The target is the ferredoxin subunit of nitrite reductase and ring-hydroxylating dioxygenase from Gammaproteobacteria.

Target sequence: MTESITAGQVDDLQPGKIHKIEHGKQVIALVNIDGEFYAVDGVCGHAGGPLCRGEVIDDEMVITCPWHGWEYDLRSGECLMDPSLSQKTYPVSVEDGTVRIAVE

Starting minibinder sequence: SEEDERRLRELARGQTVEVGGRIVDLEDYAERIIRGSRRAVEEFRQIVVDLLERLEHPDRYGLDDAEIRRTRRDRDIALRFFRFVYRRFR

Folding the sequences together gives this model.
């Protein structure tokens, strides 16, 4: 699984918000925390909520779904509320100021 | 670490949350977790889930407006505590 897509430039993908990246039917939540990028499936595994419209708690490395408040670790995708549930994570790389996501 | 233990105690100091009429003492959970109780971690995870469930379905649990506001406050307290536990003590 080696397909990757361009998410944007580092300078345009600022901290403080969740960047919604669409690739076909995939929706990916991309987050910049202090220059480090994390990407998780943008469809919440609990009830299908829009994780891209949620919140990020930078210090805790957590993304929160706006529907029911379920929280996921940005590094592992693991749900804090249910260990059997996790969001798919996507490797992110930065090449010459360009942010790329490995989508396969 | 001693700093993680100090921080957890600070988060728990004087804090209680209420779930279904049961008062949960965060200081008790902090001490159990510091001693390495994995059961305490799992029990507190369930407390967080129960608070979220009640807010998802307030009519099912007969919550009035004041109870909803209190449950939201308790949810926030419990989540702040549990996020730290998840990161430093799992």
């Amino acid at each position: 699984m080696t397909e990757s897509i361009t998410a944007g430039q580092v300078d345009d993908l600022q901290p403080g918000k969740i960047h919604k990246i669409e690739h076909g039917k995939q929706v990916i939540a991309l987050v910049n925390i202090d220059g480090e990028f994390y990407a998780v499936d943008g469809v919440c595994g609990h009830a299908g909520g829009p994780l891209c419209r949620g919140e990020v708690i930078d210090d805790e490395m957590v993304i929160t779904c706006p529907w029911h408040g379920w929280e996921y670790d940005l590094r592992s995708g693991e749900c804090l509320m249910d260990p059997s549930l996790s969001q798919k994570t996507y490797p992110v790389s930065v090449e010459d100021g360009t942010v790329r996501i490995a989508v396969e | 670490s001693e700093e993680d233990e100090r921080r957890l105690r600070e988060l728990a100091r004087g804090q209680t949350v209420e779930v279904g009429g049961r008062i949960v003492d965060l200081e008790d959970y902090a001490e159990r977790i510091i001693r390495g109780s994995r059961r305490a971690v799992e029990e507190f995870r369930q407390i967080v889930v129960d608070l979220l469930e009640r807010l998802e379905h307030p009519d099912r649990y007969g919550l009035d407006d004041a109870e909803i506001r209190r449950t939201r406050r308790d949810r926030d307290i419990a989540l702040r505590f549990f996020r730290f536990v998840y990161r430093r003590f799992r």

All structures and shifts in binding described here are the predictions of a computational model, not experimental observations.

The first design is E56R+Y86W. In the starting binder, E56 on helix 3 rests against target H68, while Y86 on helix 4 lies across target D73, E78 and L80 and hydrogen-bonds to E78. The pair scores far above the start and becomes the working design. R56 reaches target W67 as well as H68, W86 keeps the tyrosine's neighbors without its hydrogen bond, and binder R87 leaves target E60 and the like-charged R75. Broader packing may explain the gain, but neither change can be credited alone.

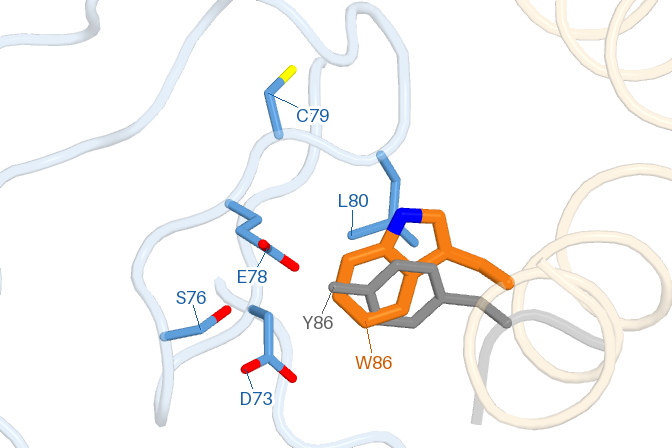
Y86W beside target D73, E78 and L80, with the old side chain in gray, the new one in orange and target residues in blue. Throughout, dashed lines are the polar contacts of just the one model drawn; the description keeps to bonds found in a majority of the models.

R45E+R90N replaces two binder arginines. R45, on helix 3, hydrogen-bonds to the backbone of target L80 and leans on M81 and P83; R90, at the chain's end, forms a salt bridge with target E78. Predicted binding is much weaker, and no reliable bound arrangement emerges. Glutamate cannot donate that hydrogen bond and asparagine cannot form a salt bridge, so either loss could be responsible.

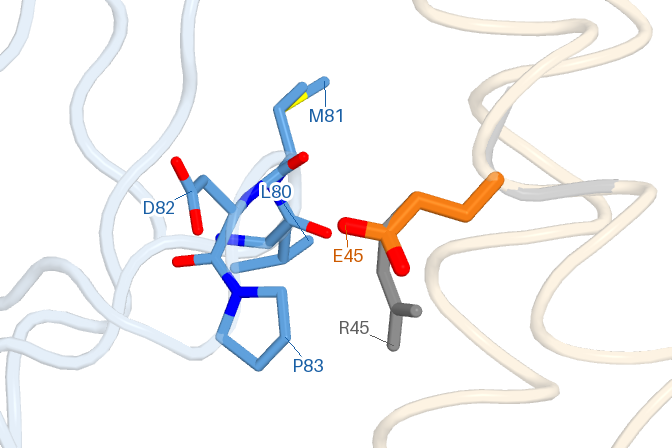
R45E, overlaid on the earlier design's pose, with target L80, M81 and P83.

L79F alters a helix 4 leucine that only grazes target E71 and M81. The design ranks far lower and cannot be placed on the target with confidence. Such slight contacts do not explain so large an effect, though there may be too little room for a rigid ring.

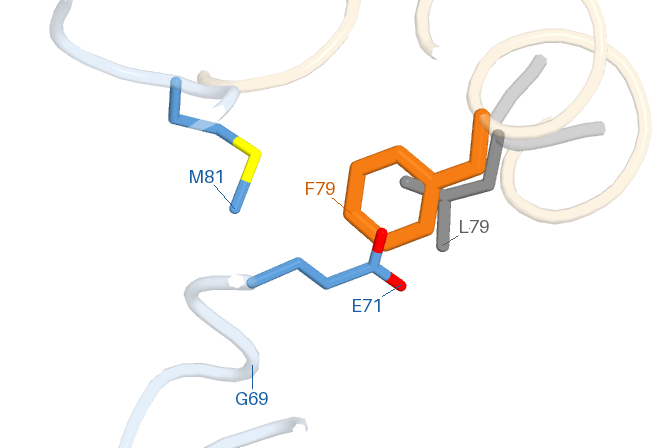
L79F with target G69, E71 and M81.

E3A+E53D+R80K changes residues on binder helices 1, 3 and 4, none in steady contact with the target. The combination is computed to be favorable, and all three changes enter the working design. The new residues make no lasting contact either, so the interface offers no explanation for the gain.

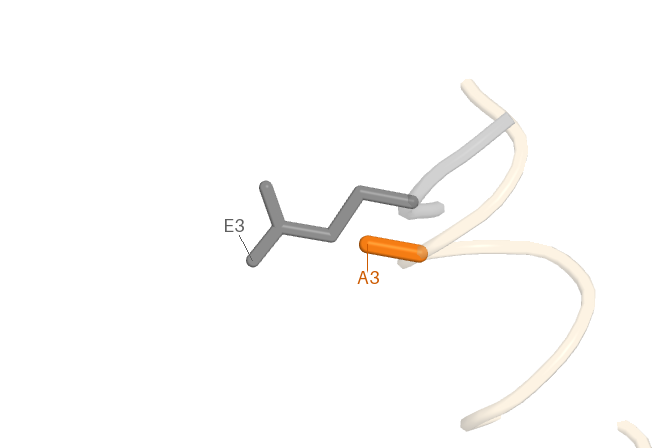
E3A, with no target residue near enough to be drawn.

In E5K+W86Y, a charge is reversed on helix 1, outside the interface, and tyrosine returns in place of the tryptophan covering target D73, E78 and L80. The result is inferior by the score. Y86 touches the same residues and hydrogen-bonds to both acids, while binder R87 gains contact with target M61. Unless E5K is the cause, a broad ring seems more useful here than hydrogen bonds to carboxylates that water can also satisfy.

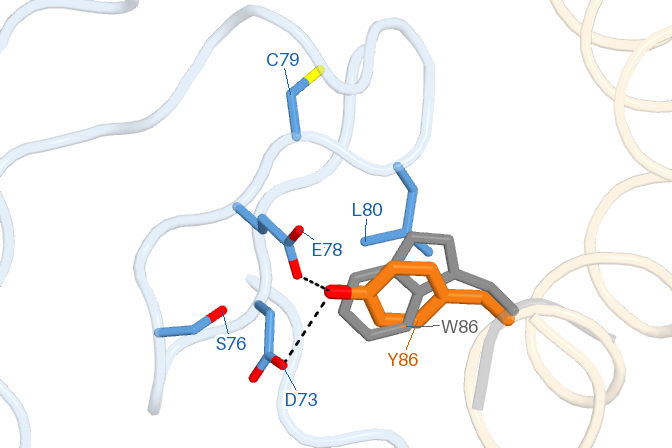
W86Y with target D73, E78 and L80.

E18P+W86R exchanges the same tryptophan, along with a residue on the binder's first strand that has no steady target partner. It scores far below the working design. R86 contacts target L80 and hydrogen-bonds to the backbone of C79 and L80, but engages neither D73 nor E78 despite its charge. Binder R45 shifts its backbone hydrogen bond from target L80 to M81. Lost ring packing is a plausible cause, as is distortion of the strand by proline.

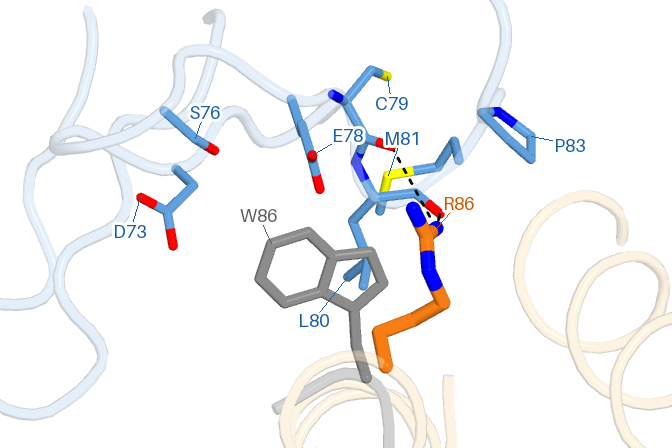
W86R with target D73, E78, C79 and L80.

R83K+R90A involves two salt bridges: R83 on helix 4 pairs with target E71 while lying against E60, and binder R90 pairs with target E78. The design is computed to be strongly unfavorable, with no dependable binding position. Lysine keeps the charge but lacks the reach and forked hydrogen-bonding group of arginine, which may matter, although its effect cannot be separated from that of R90A.

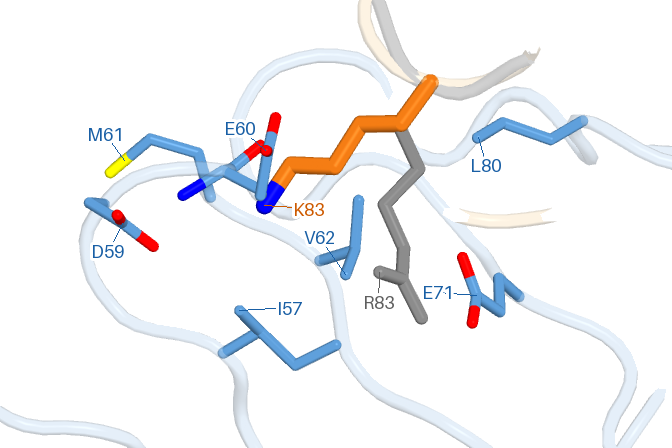
R83K, overlaid on the earlier design's pose, with target I57, E60 and E71.

R56A shortens a helix 3 arginine that, in the working design, touches only target H68. Predicted binding is stronger, and the change is carried forward. Alanine still meets H68, so a methyl group apparently suffices. The likely benefit is that a long, flexible, charged side chain no longer has to be accommodated to make that contact.

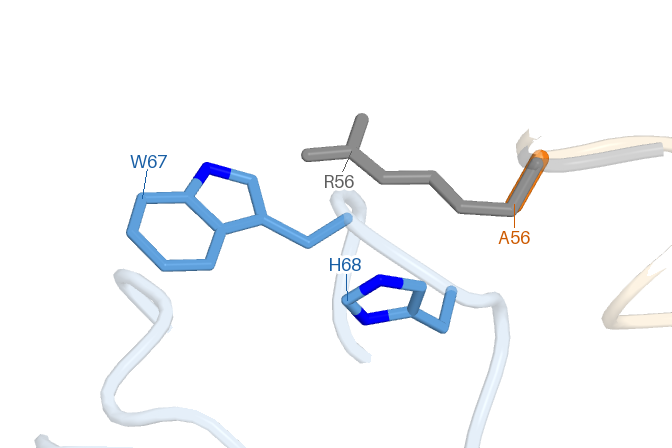
R56A with target W67 and H68.

R45Y+H57L+R90S replaces the arginine that sits on target L80, M81 and P83, a loop histidine that brushes target H68, and the terminal arginine paired with target E78. It ranks much lower, and its placement on the target is uncertain. Tyrosine may be unable to reproduce the backbone hydrogen bond of binder R45, but any of the three changes could contribute.

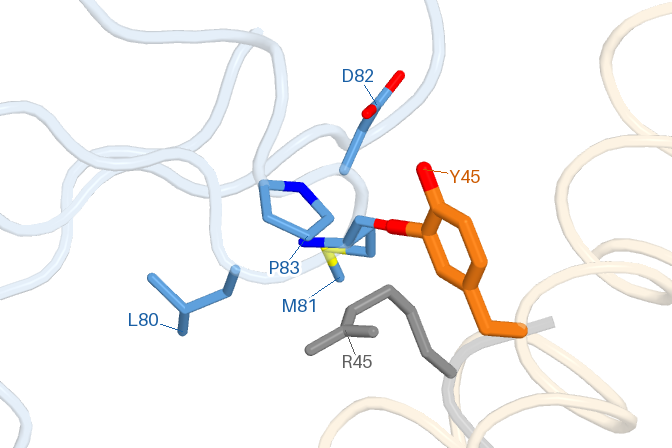
R45Y with target L80, M81 and P83.

R45T+F82I+R90E changes the same two arginines together with F82, which rests on target L80 from helix 4. This design is markedly inferior by the score and yields no convincing complex. Threonine is probably too short to reach the target backbone, isoleucine removes an aromatic face, and glutamate could repel target E78; their shares in the loss are unknown.

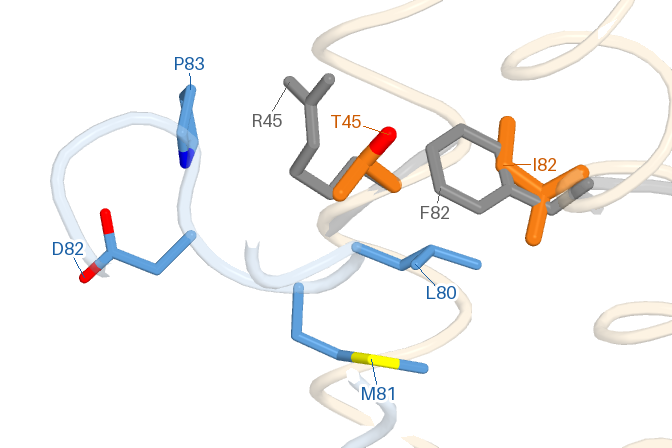
R45T+F82I, overlaid on the earlier design's pose, with target L80, M81 and P83.

R90S on its own removes the binder's terminal salt bridge to target E78. Predicted binding is essentially unchanged, and the working design keeps R90. Serine makes no steady contact, while binder R87 gains a hydrogen bond to the backbone of target E60 and comes near target R75. The bridge thus appears dispensable, which points to the accompanying changes in the earlier designs that lost it, although other replacements of R90 need not be as harmless as serine.

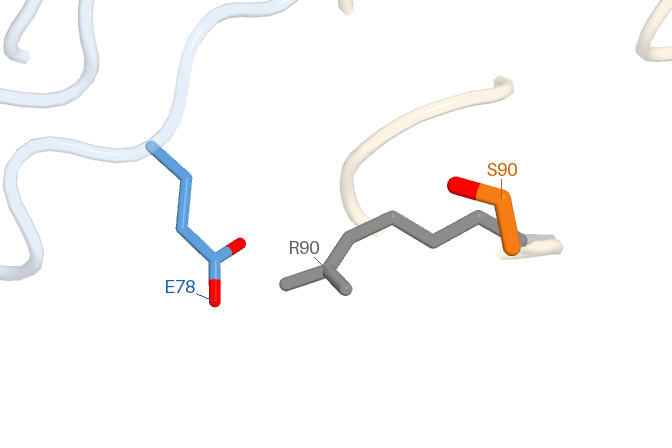
R90S with target E78.

R45Y+A56H+W86Y acts at three sites: binder R45 on target L80, M81 and P83, binder A56 on target H68, and binder W86 on target D73, E78 and L80. It scores far below the working design, with no trustworthy bound arrangement. No single cause is isolated, but the complex has become uncertain whenever R45 is replaced, here even with R90 intact, suggesting that R45 is an anchor.

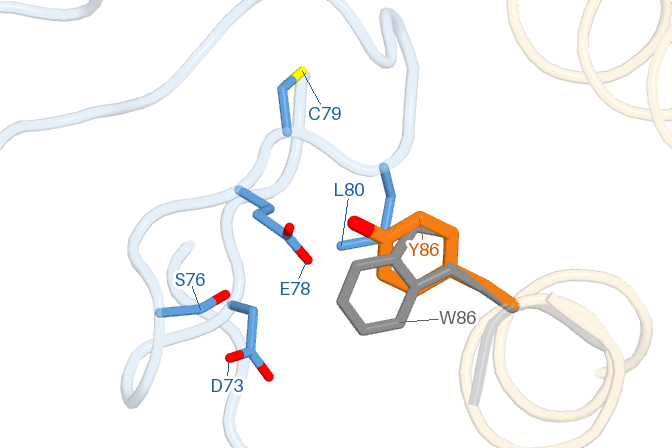
W86Y, overlaid on the earlier design's pose, with target D73, E78 and L80.

R83E reverses the charge of the helix 4 residue that bridges to target E71 and lies against E60. The change is computed to be highly unfavorable, and the binder finds no well-defined position. The likely reason is that a carboxylate beside two target acids turns attraction into repulsion. Since the design carrying lysine also fared poorly, the shape of arginine may count along with its charge.

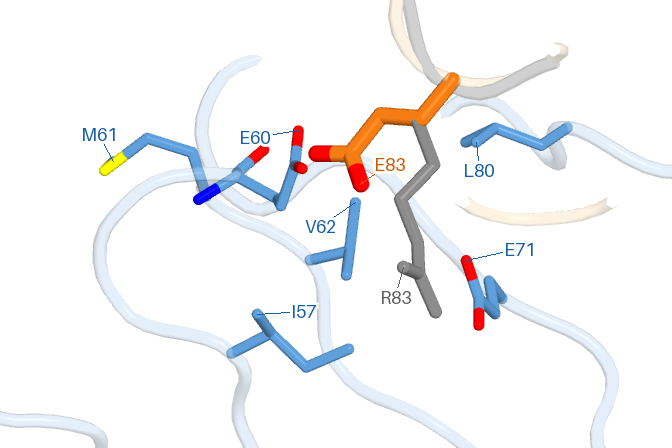
R83E, overlaid on the earlier design's pose, with target E60 and E71.

L52V trims a helix 3 leucine that contacts target G69 and M81. Predicted binding is far weaker. Valine still touches G69 but no longer reaches M81. Hydrophobic character alone therefore seems insufficient: the position appears to need the length of leucine to meet the methionine, and a β-branched residue is also less suited to a helix.

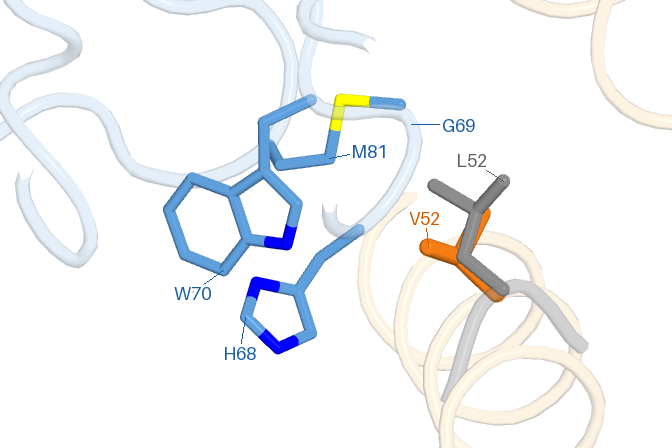
L52V with target G69 and M81.

V41F+L52Q+W86Y changes that leucine again, along with a helix 3 valine lacking steady target contact and the tryptophan over target D73, E78 and L80. The design ranks far lower. Q52 touches target G69 and hydrogen-bonds to its backbone but loses M81. Y86 keeps target L80 and hydrogen-bonds to E78, and binder R87 bonds to the backbone of target D59. The added polar contacts apparently do not repay the lost packing.

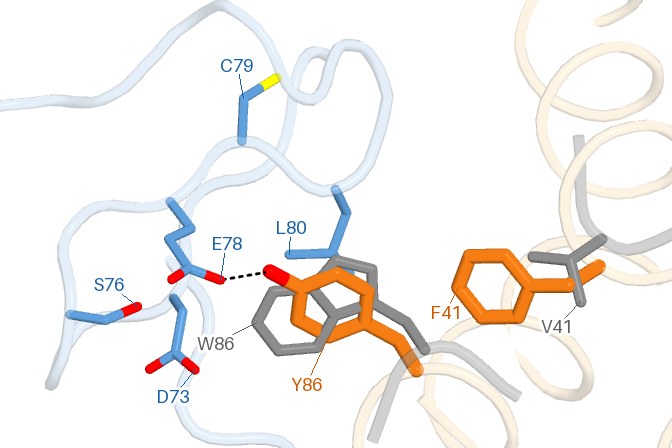
W86Y+V41F with target D73, E78 and L80.

In V48F+L79R+R87A, the first two binder residues begin with marginal contacts, V48 on helix 3 with target M81 and L79 with target E71 and M81, whereas R87 on helix 4 now has a salt bridge to target E60. The design is greatly inferior by the score. F48 settles against M81, R79 pairs with E71, and binder R83 pairs with E60 as A87 disengages. However, binder F82 loses target L80 and binder W86 loses target E78, suggesting that the larger side chains disturb the seating of helix 4.

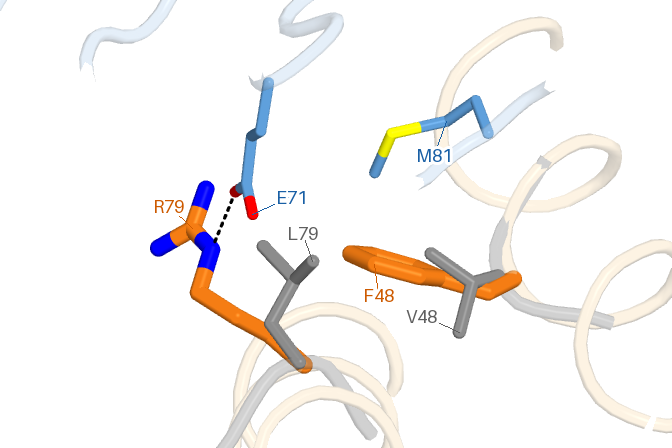
L79R+V48F with target E71 and M81.

L52R+W86R puts arginine in place of both the leucine against target G69 and M81 and the tryptophan against target D73, E78 and L80. Predicted binding is much weaker, and the complex cannot be modelled reliably. Both sites probably depend on nonpolar packing that a flexible, charged side chain supplies poorly, in keeping with their earlier replacements.

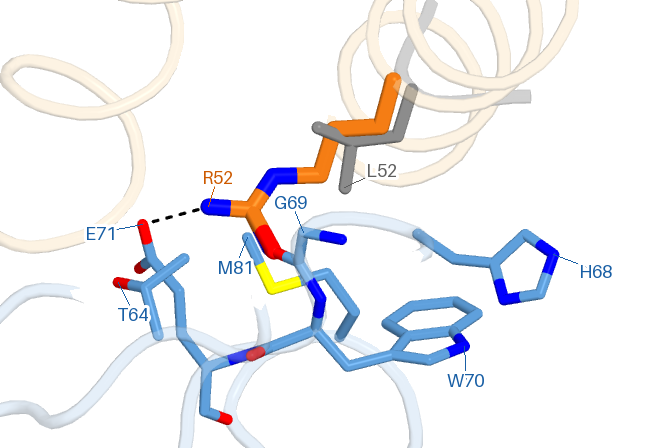
L52R with target H68, G69 and M81.

L79N+W86V+R87H alters three helix 4 residues: the leucine skimming target E71 and M81, the tryptophan spanning target D73, E78 and L80, and the arginine paired with target E60. It scores far below the working design. N79 and V86 each contact only target L80, and H87 just brushes target R75. Binder V48 gains target M81, and binder R83 gains target V62 and L80, but these contacts seem not to compensate for the missing ring and salt bridge.

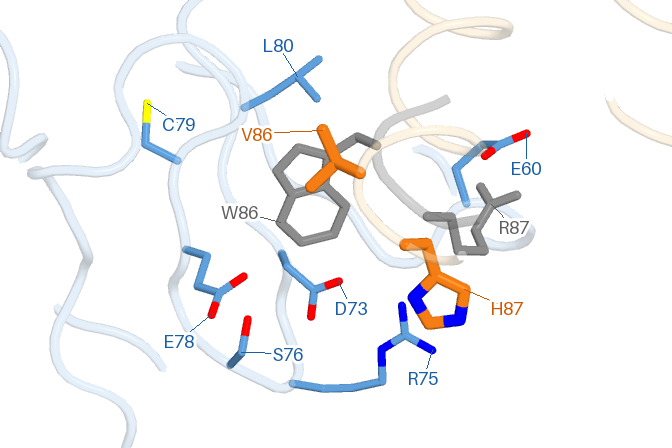
W86V+R87H with target E60, D73, R75, E78 and L80.

The best design overall is the starting binder with E3A+E53D+E56A+R80K+Y86W. It ranks far higher than the start, and its interface is predicted with confidence.

Final sequence: SEADERRLRELARGQTVEVGGRIVDLEDYAERIIRGSRRAVEEFRQIVVDLLDRLAHPDRYGLDDAEIRRTRRDRDIALKFFRFVWRRFR

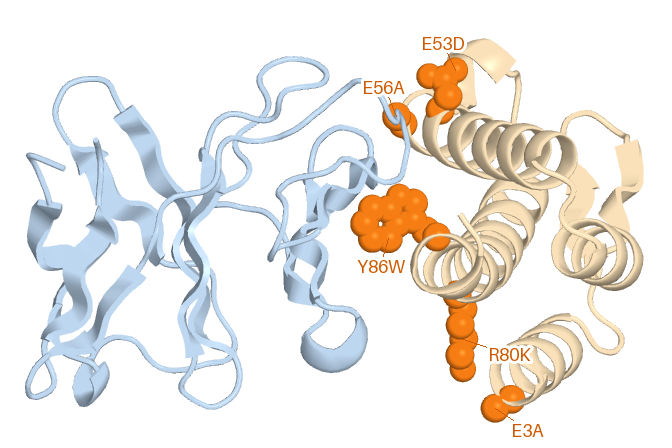
The whole final complex, with the target in pale blue, the binder in pale orange and side chains that differ from the start as orange spheres.

The predictions favor a binder that packs two helices around target L80 and M81 and offers positive charge to the nearby acids. On binder helix 3, this means arginine at 45 to hydrogen-bond to the target L80 backbone and cover M81 and P83, valine at 49 against M81, and leucine at 52 to reach both G69 and M81. Alanine at 56 is preferred to arginine against target H68. On helix 4, F82 rests on target L80, R83 pairs with target E71, and the broad ring of W86 covers target D73, E78 and L80. Binder R87 and R90 add salt bridges to target E60 and E78, respectively, though the latter can be spared.

Single changes support the preferences at binder positions 52, 56, 79 and 83; those at 45, 82, 86 and 87 are inferred from combinations, and V49 is untested. The predictions disfavor shortening L52, placing an acid at 83 or phenylalanine at 79, and combinations that replace R45 or W86. More generally, they favor preserving close packing on this target over trading it for extra hydrogen bonds or salt bridges.